# A nanobody against the helical face of an HPt domain

The surface this nanobody covers is mostly helical, with greasy side chains from several stretches of the chain lying side by side and charged residues nearby. It belongs to an HPt domain-containing protein from the Pezizomycotina fungi.

The target sequence: MDDDEEEREFSKSIVFGFFEQAEQTFEEMKEALDKSDLAALASLGHFLKGSSATLGLTKVKDSCERIQHFGQKKDESGTVDEPDAAVCLKRIRETLKEVKEQYQEVEGVLRKFYA

The starting nanobody: QVQLVESGGGLVQAGGSLRLSCAASGNIGSISKTGWYRQTPGSQRELVATIIRIPGIPAGNTNYVDSVKGRFTISGDNAKNTVYLQMSSLKPEDTAVYYCNLIRLDLDLLKEYDYWGQGTQVTVSS

Residues are numbered sequentially along each chain, without an antibody numbering scheme. The structures, and whether a change strengthens, weakens or preserves binding, are computed rather than measured. Each mutant is built on the best design so far, called the working design, and compared with it.

## CDR2 and CDR3 on the hydrophobic face

In the binder's CDR2, Ile52 rests against target Phe113 and Tyr114 while its backbone hydrogen-bonds to Ser11, and Ile57 lies on target Phe10 and Ile14. Is I52Y+I57F deleterious to binding? No, it is predicted to be advantageous, and this mutant becomes the working design.

Tyr52 keeps both aromatic neighbours and hydrogen-bonds to the backbone of target Phe113, which binder Lys33 no longer does. Phe57 meets target Ile14 and Thr54, while binder Pro58 takes over at Phe10. The larger rings may cover this surface more fully, outweighing lost hydrogen bonds to target Ser11, but neither change can be credited alone.

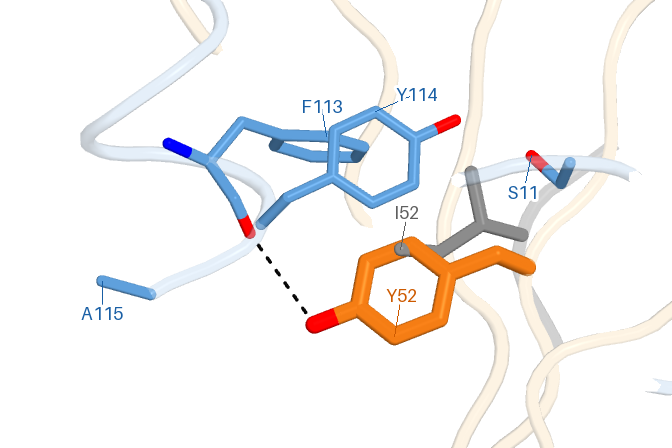
I52Y beside target Ser11, Phe113 and Tyr114, with the old side chain in gray, the new one in orange and the target's residues in blue. Throughout, dashed lines are the polar contacts of just the one model drawn; the text follows the consensus of the predictions, so the two can differ.

In CDR3, binder Leu110 spans target Glu105, Val106 and Val109. What does L110V do to target engagement? It is predicted to weaken it, so leucine stays. Valine still touches Glu105 and Val109 but misses Val106. The shorter side chain probably lacks the reach, and new contacts elsewhere in the loop do not seem to compensate.

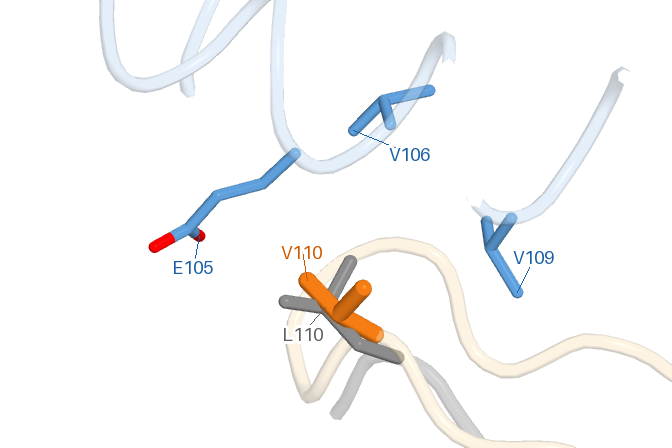
L110V beside target Glu105, Val106 and Val109.

Binder Tyr52 sits on target Phe113 and Tyr114, while its neighbour Arg53 only grazes target Ser11. How does predicted affinity respond to Y52M+R53Q? It falls steeply, and the pair is dropped. The mutant cannot be placed reliably on the target, so there are no new contacts to read. Losing the aromatic ring is a plausible cause, though removing the arginine could also matter.

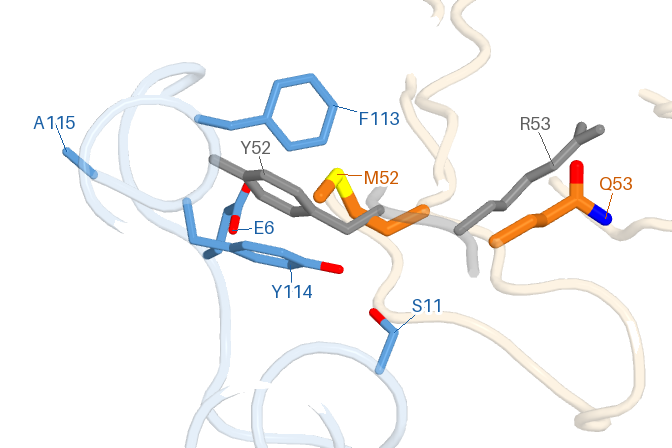
Y52M+R53Q with target Glu6, Ser11, Phe113 and Tyr114.

Binder Leu107 nestles among target Leu57, Val106 and Leu110. Is L107R an upgrade over the working design? No, it is a large predicted downgrade and is discarded. No dependable binding arrangement emerges. The likely trouble is that arginine brings a charge into an oily patch, where little can repay the cost of stripping away its water.

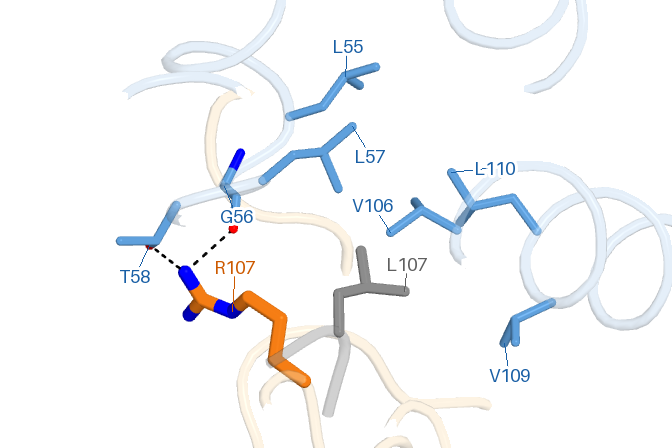
L107R among target Leu55, Leu57, Val106, Val109 and Leu110.

## Around target Phe113 and along CDR2

Binder Ile31, in CDR1, contacts target Phe113 and Tyr114, and binder Glu112 just brushes Phe113. Would I31V+E112L bind more weakly than the working design, or more strongly? Much more weakly, the prediction says, so neither change is kept.

Leu112 finds target Val109, Lys112 and Phe113, but Val31 loses Tyr114 and the nanobody shifts. Binder Tyr52 gives up its hydrogen bond, and binder Ile54 leaves target Ser11 and Ile14. Contact gained by one loop may come at the expense of another's fit.

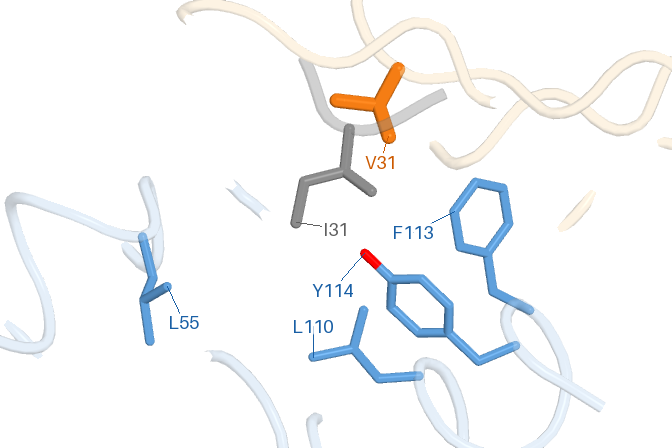
I31V beside target Leu55, Leu110, Phe113 and Tyr114.

Binder Pro55, in CDR2, has no consistent contact with the target. Does P55K affect binding? It seems to: predicted binding improves, and Lys55 joins the working design. The lysine only skims target Thr54, so contacts do not explain the gain. Replacing proline might relax the loop, or a positive charge might suit a target that is acidic overall.

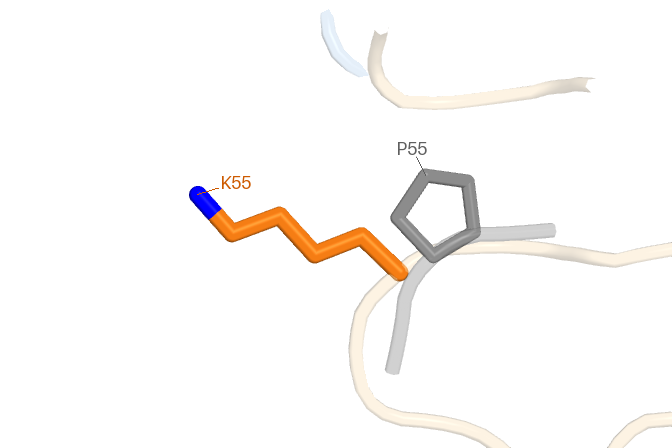
P55K, with no target residue close enough to be drawn.

Binder Tyr52 lays its ring against target Phe113 and Tyr114 and hydrogen-bonds to the Phe113 backbone. Is Y52W harmful to binding? Yes, it is predicted to be severely harmful, and tyrosine stays. The mutant has no trustworthy placement on the target. Since this change comes alone, it suggests that being aromatic is not enough: tryptophan may be too bulky, and it lacks tyrosine's hydroxyl.

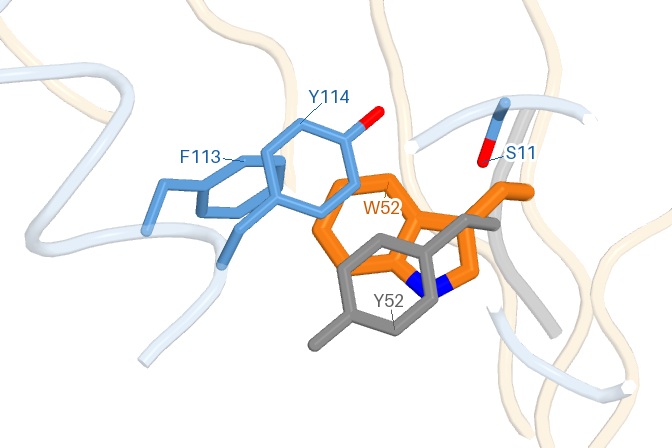
Y52W beside target Ser11, Phe113 and Tyr114.

Binder Tyr52 holds that same aromatic pair, while binder Leu110 lies along target Glu105, Val106 and Val109. What follows for engagement from Y52T+L110M? Far weaker engagement is expected, and the working design stands. Where this mutant would sit is uncertain. Threonine is probably too small to replace the ring, although methionine's share of the loss cannot be separated out.

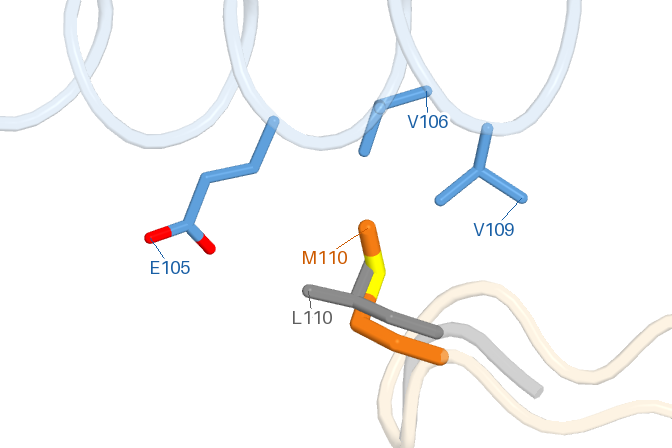
L110M beside target Glu105, Val106 and Val109.

Binder Glu112 makes only glancing contact with target Phe113. Which way does predicted affinity move with E112I? It falls, so glutamate remains. Isoleucine finds no lasting partner on the target. Elsewhere, binder Asp108 gains a hydrogen bond to target Thr58 and binder Asn61 loses touch with target Lys12. These contacts give no clear explanation, though a greasy side chain with nothing to cover presumably offers little.

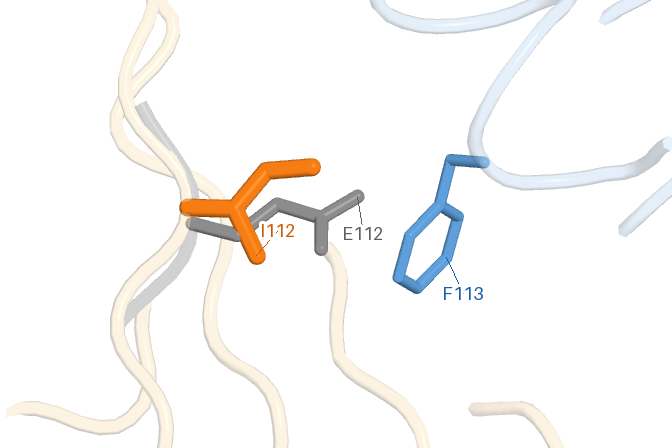
E112I near target Phe113.

## Both sides of the hydrophobic face

Binder Ile54 fits among target Ser11, Ile14 and Leu55, and binder Asp108 lightly touches target Thr58 and Lys59. Is I54Q+D108W a step up from the working design? No, it is modelled as a long step down and is set aside.

The nanobody docks differently, with Gln54 against target Gln21 and hydrogen-bonded to Gln24, and Trp108 on target Gly50. Either a polar group in a greasy site or a bulky ring in CDR3 could have upset the original arrangement.

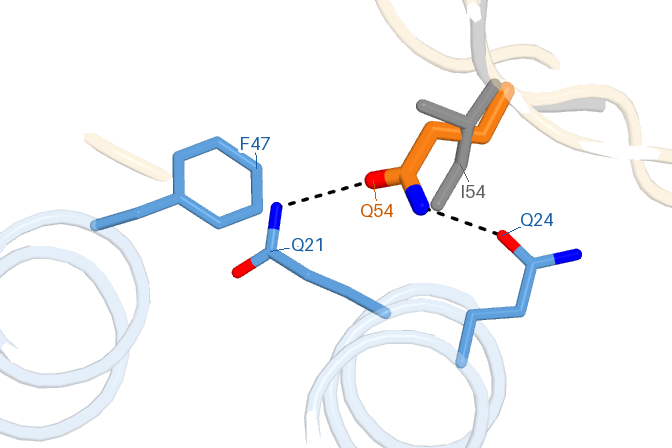
I54Q with target Gln21, Gln24 and Phe47, the old binder laid onto the new pose.

Binder Leu105, in CDR3, leans on target Phe113. Would L105V bind more weakly or more strongly? Probably neither: the two are predicted to be roughly equal, and the working design keeps leucine. Valine still reaches Phe113, which may be all this position requires. Binder Ile31 gains contact with target Leu110 while binder Tyr52 loses its hydrogen bond, hinting that this bond is not indispensable.

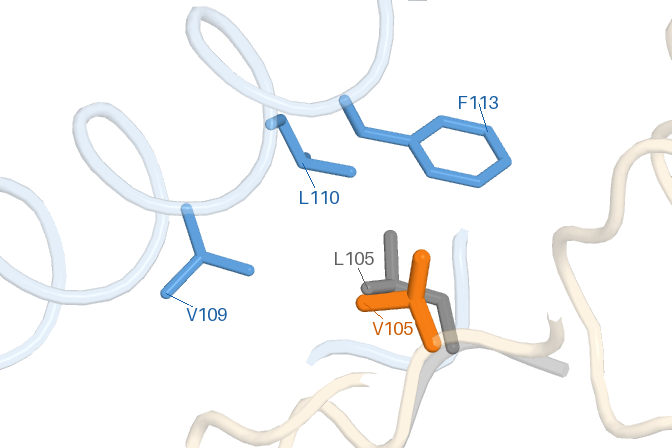
L105V beside target Val109, Leu110 and Phe113.

Binder Ile54 bridges target Ser11, Ile14 and Leu55. Does I54H make a difference to binding? Apparently so: computed binding weakens sharply, and isoleucine stays. Histidine makes only faint contact with target Thr54 and Leu55, and binder Phe57 comes away from Thr54, among other losses. A flat, polar ring seems a poor substitute for a branched hydrocarbon here, which also fits the earlier mutant carrying glutamine.

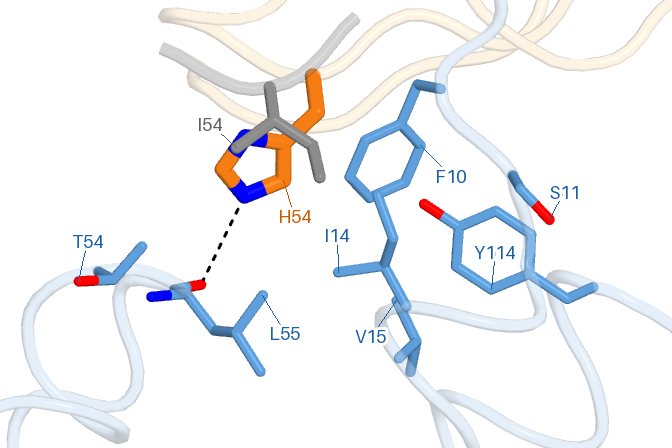
I54H among target Ser11, Ile14, Thr54 and Leu55.

Binder Phe57 covers target Ile14 and Thr54, and binder Pro58 rests on target Phe10. Is F57R+P58L detrimental to binding? Yes, the predicted damage is large, and both changes are discarded. Neither new side chain stays in contact with the target, and binder Ile54 loses target Ser11. Arginine may be ill suited to this patch, and proline may have helped shape the loop, but the pair leaves their roles unresolved.

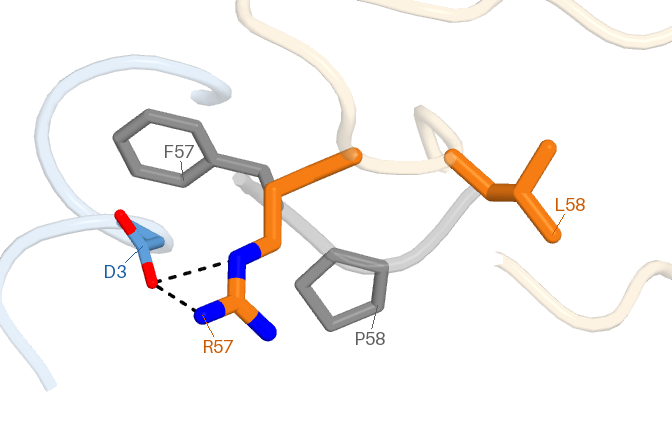
F57R+P58L with target Asp3, the old binder laid onto the new pose.

## CDR1 and CDR3

Binder Ser32, in CDR1, is only just in contact with target Phe113. What is the consequence of S32M for engagement? Weaker engagement is predicted, so serine is retained. Methionine makes no more of Phe113 than serine does, and binder Asn61 parts from target Lys12. The extra length appears to buy nothing, though the contacts leave the cause of the decline unclear.

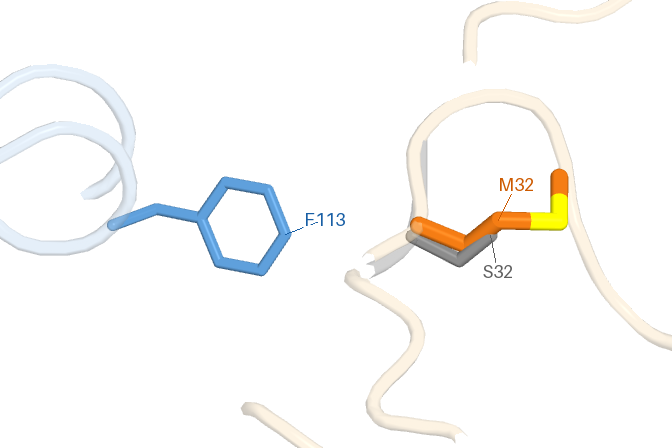
S32M near target Phe113.

Binder Leu105 touches target Phe113, and binder Leu110 covers target Glu105, Val106 and Val109. What happens to predicted affinity with L105D+L110S? It plunges, and both leucines stay. No convincing complex is found. Together the changes put small polar groups, one of them charged, opposite a largely hydrophobic helix face, probably removing much of CDR3's grip.

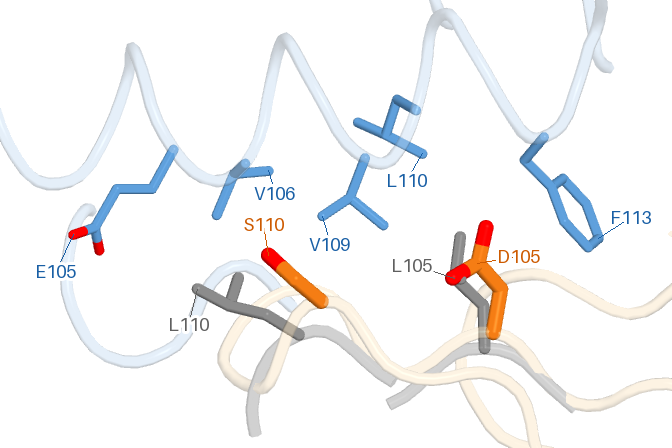
L105D+L110S laid onto the earlier design's pose, with target Glu105, Val106, Val109 and Phe113.

Binder Ser30 sits at the fringe of target Leu55 and Gly56, scarcely touching them. Is S30V an upgrade for binding? Yes, it is a predicted upgrade, and Val30 enters the working design. Valine settles against both residues, plausibly extending the hydrophobic contact onto this target turn. Binder Asp108 also gains a hydrogen bond to target Thr58, but that bond appears in the unfavourable E112I mutant too, so it is a less persuasive explanation.

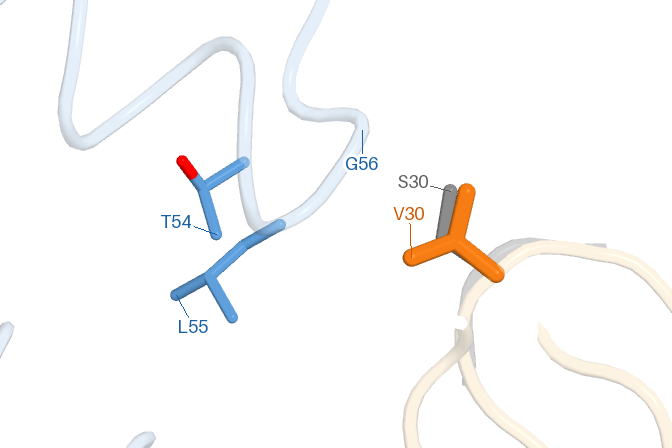
S30V beside target Thr54, Leu55 and Gly56.

Binder Ile103, in CDR3, presses against target Phe113. Would I103L bind more weakly than the working design, or more strongly? Most likely neither: predicted binding is about equal, and isoleucine is kept. Leucine touches Phe113 only lightly. Other binder residues also surround that ring, which may be why a looser contact here is tolerated.

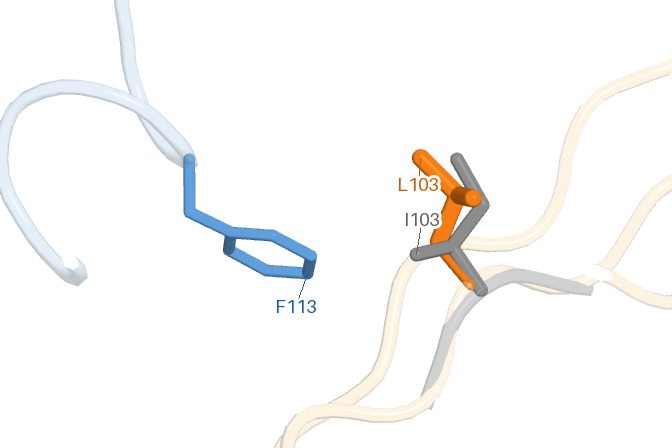
I103L beside target Phe113.

## The whole interface

The best design overall carries S30V+I52Y+P55K+I57F. It is predicted to bind far better than the starting nanobody, and its interface is modelled with confidence.

Its sequence: QVQLVESGGGLVQAGGSLRLSCAASGNIGVISKTGWYRQTPGSQRELVATIYRIKGFPAGNTNYVDSVKGRFTISGDNAKNTVYLQMSSLKPEDTAVYYCNLIRLDLDLLKEYDYWGQGTQVTVSS

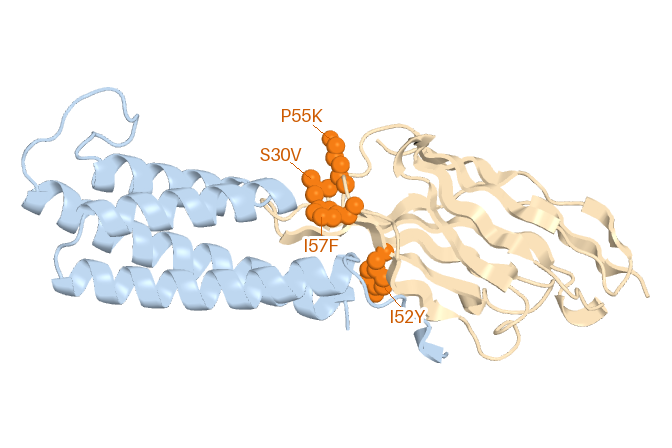
The whole final complex, with the target in pale blue, the binder in pale orange and the side chains that differ from the start as orange spheres.

For this target, the predictions favour close-fitting hydrophobic cover. Target Phe113 is the hub, surrounded by binder Ile31, Lys33, Tyr52, Ile103 and Leu105. Tyrosine is the preferred residue among those tried at binder position 52, although its gain comes jointly with Phe57. Binder positions 103 and 105 each tolerate a similar aliphatic side chain.

On one side of the hub, target Phe10, Ile14, Thr54 and Leu55 are best served by a CDR2 with aliphatic Ile54, aromatic Phe57 and Pro58, helped by a small hydrophobic residue at CDR1 position 30. Lysine is favoured over proline at binder position 55, for reasons the contacts do not reveal. On the other side, binder Leu107 and Leu110 supply the greasy reach to cover target Val106 and Val109. Polar contacts line the rim, including binder Asp108 with target Thr58 and a salt bridge from framework Lys69 to target Asp2, though no mutant isolates their value.

The predictions argue against putting charged or polar groups into the hydrophobic sites, most directly at binder positions 54 and 107. They also disfavour enlarging binder Tyr52, shortening binder Leu110, and adding greasy side chains at binder positions 32 and 112. Extra hydrophobic bulk is favoured where it meets the target without disturbing the fit of the other loops.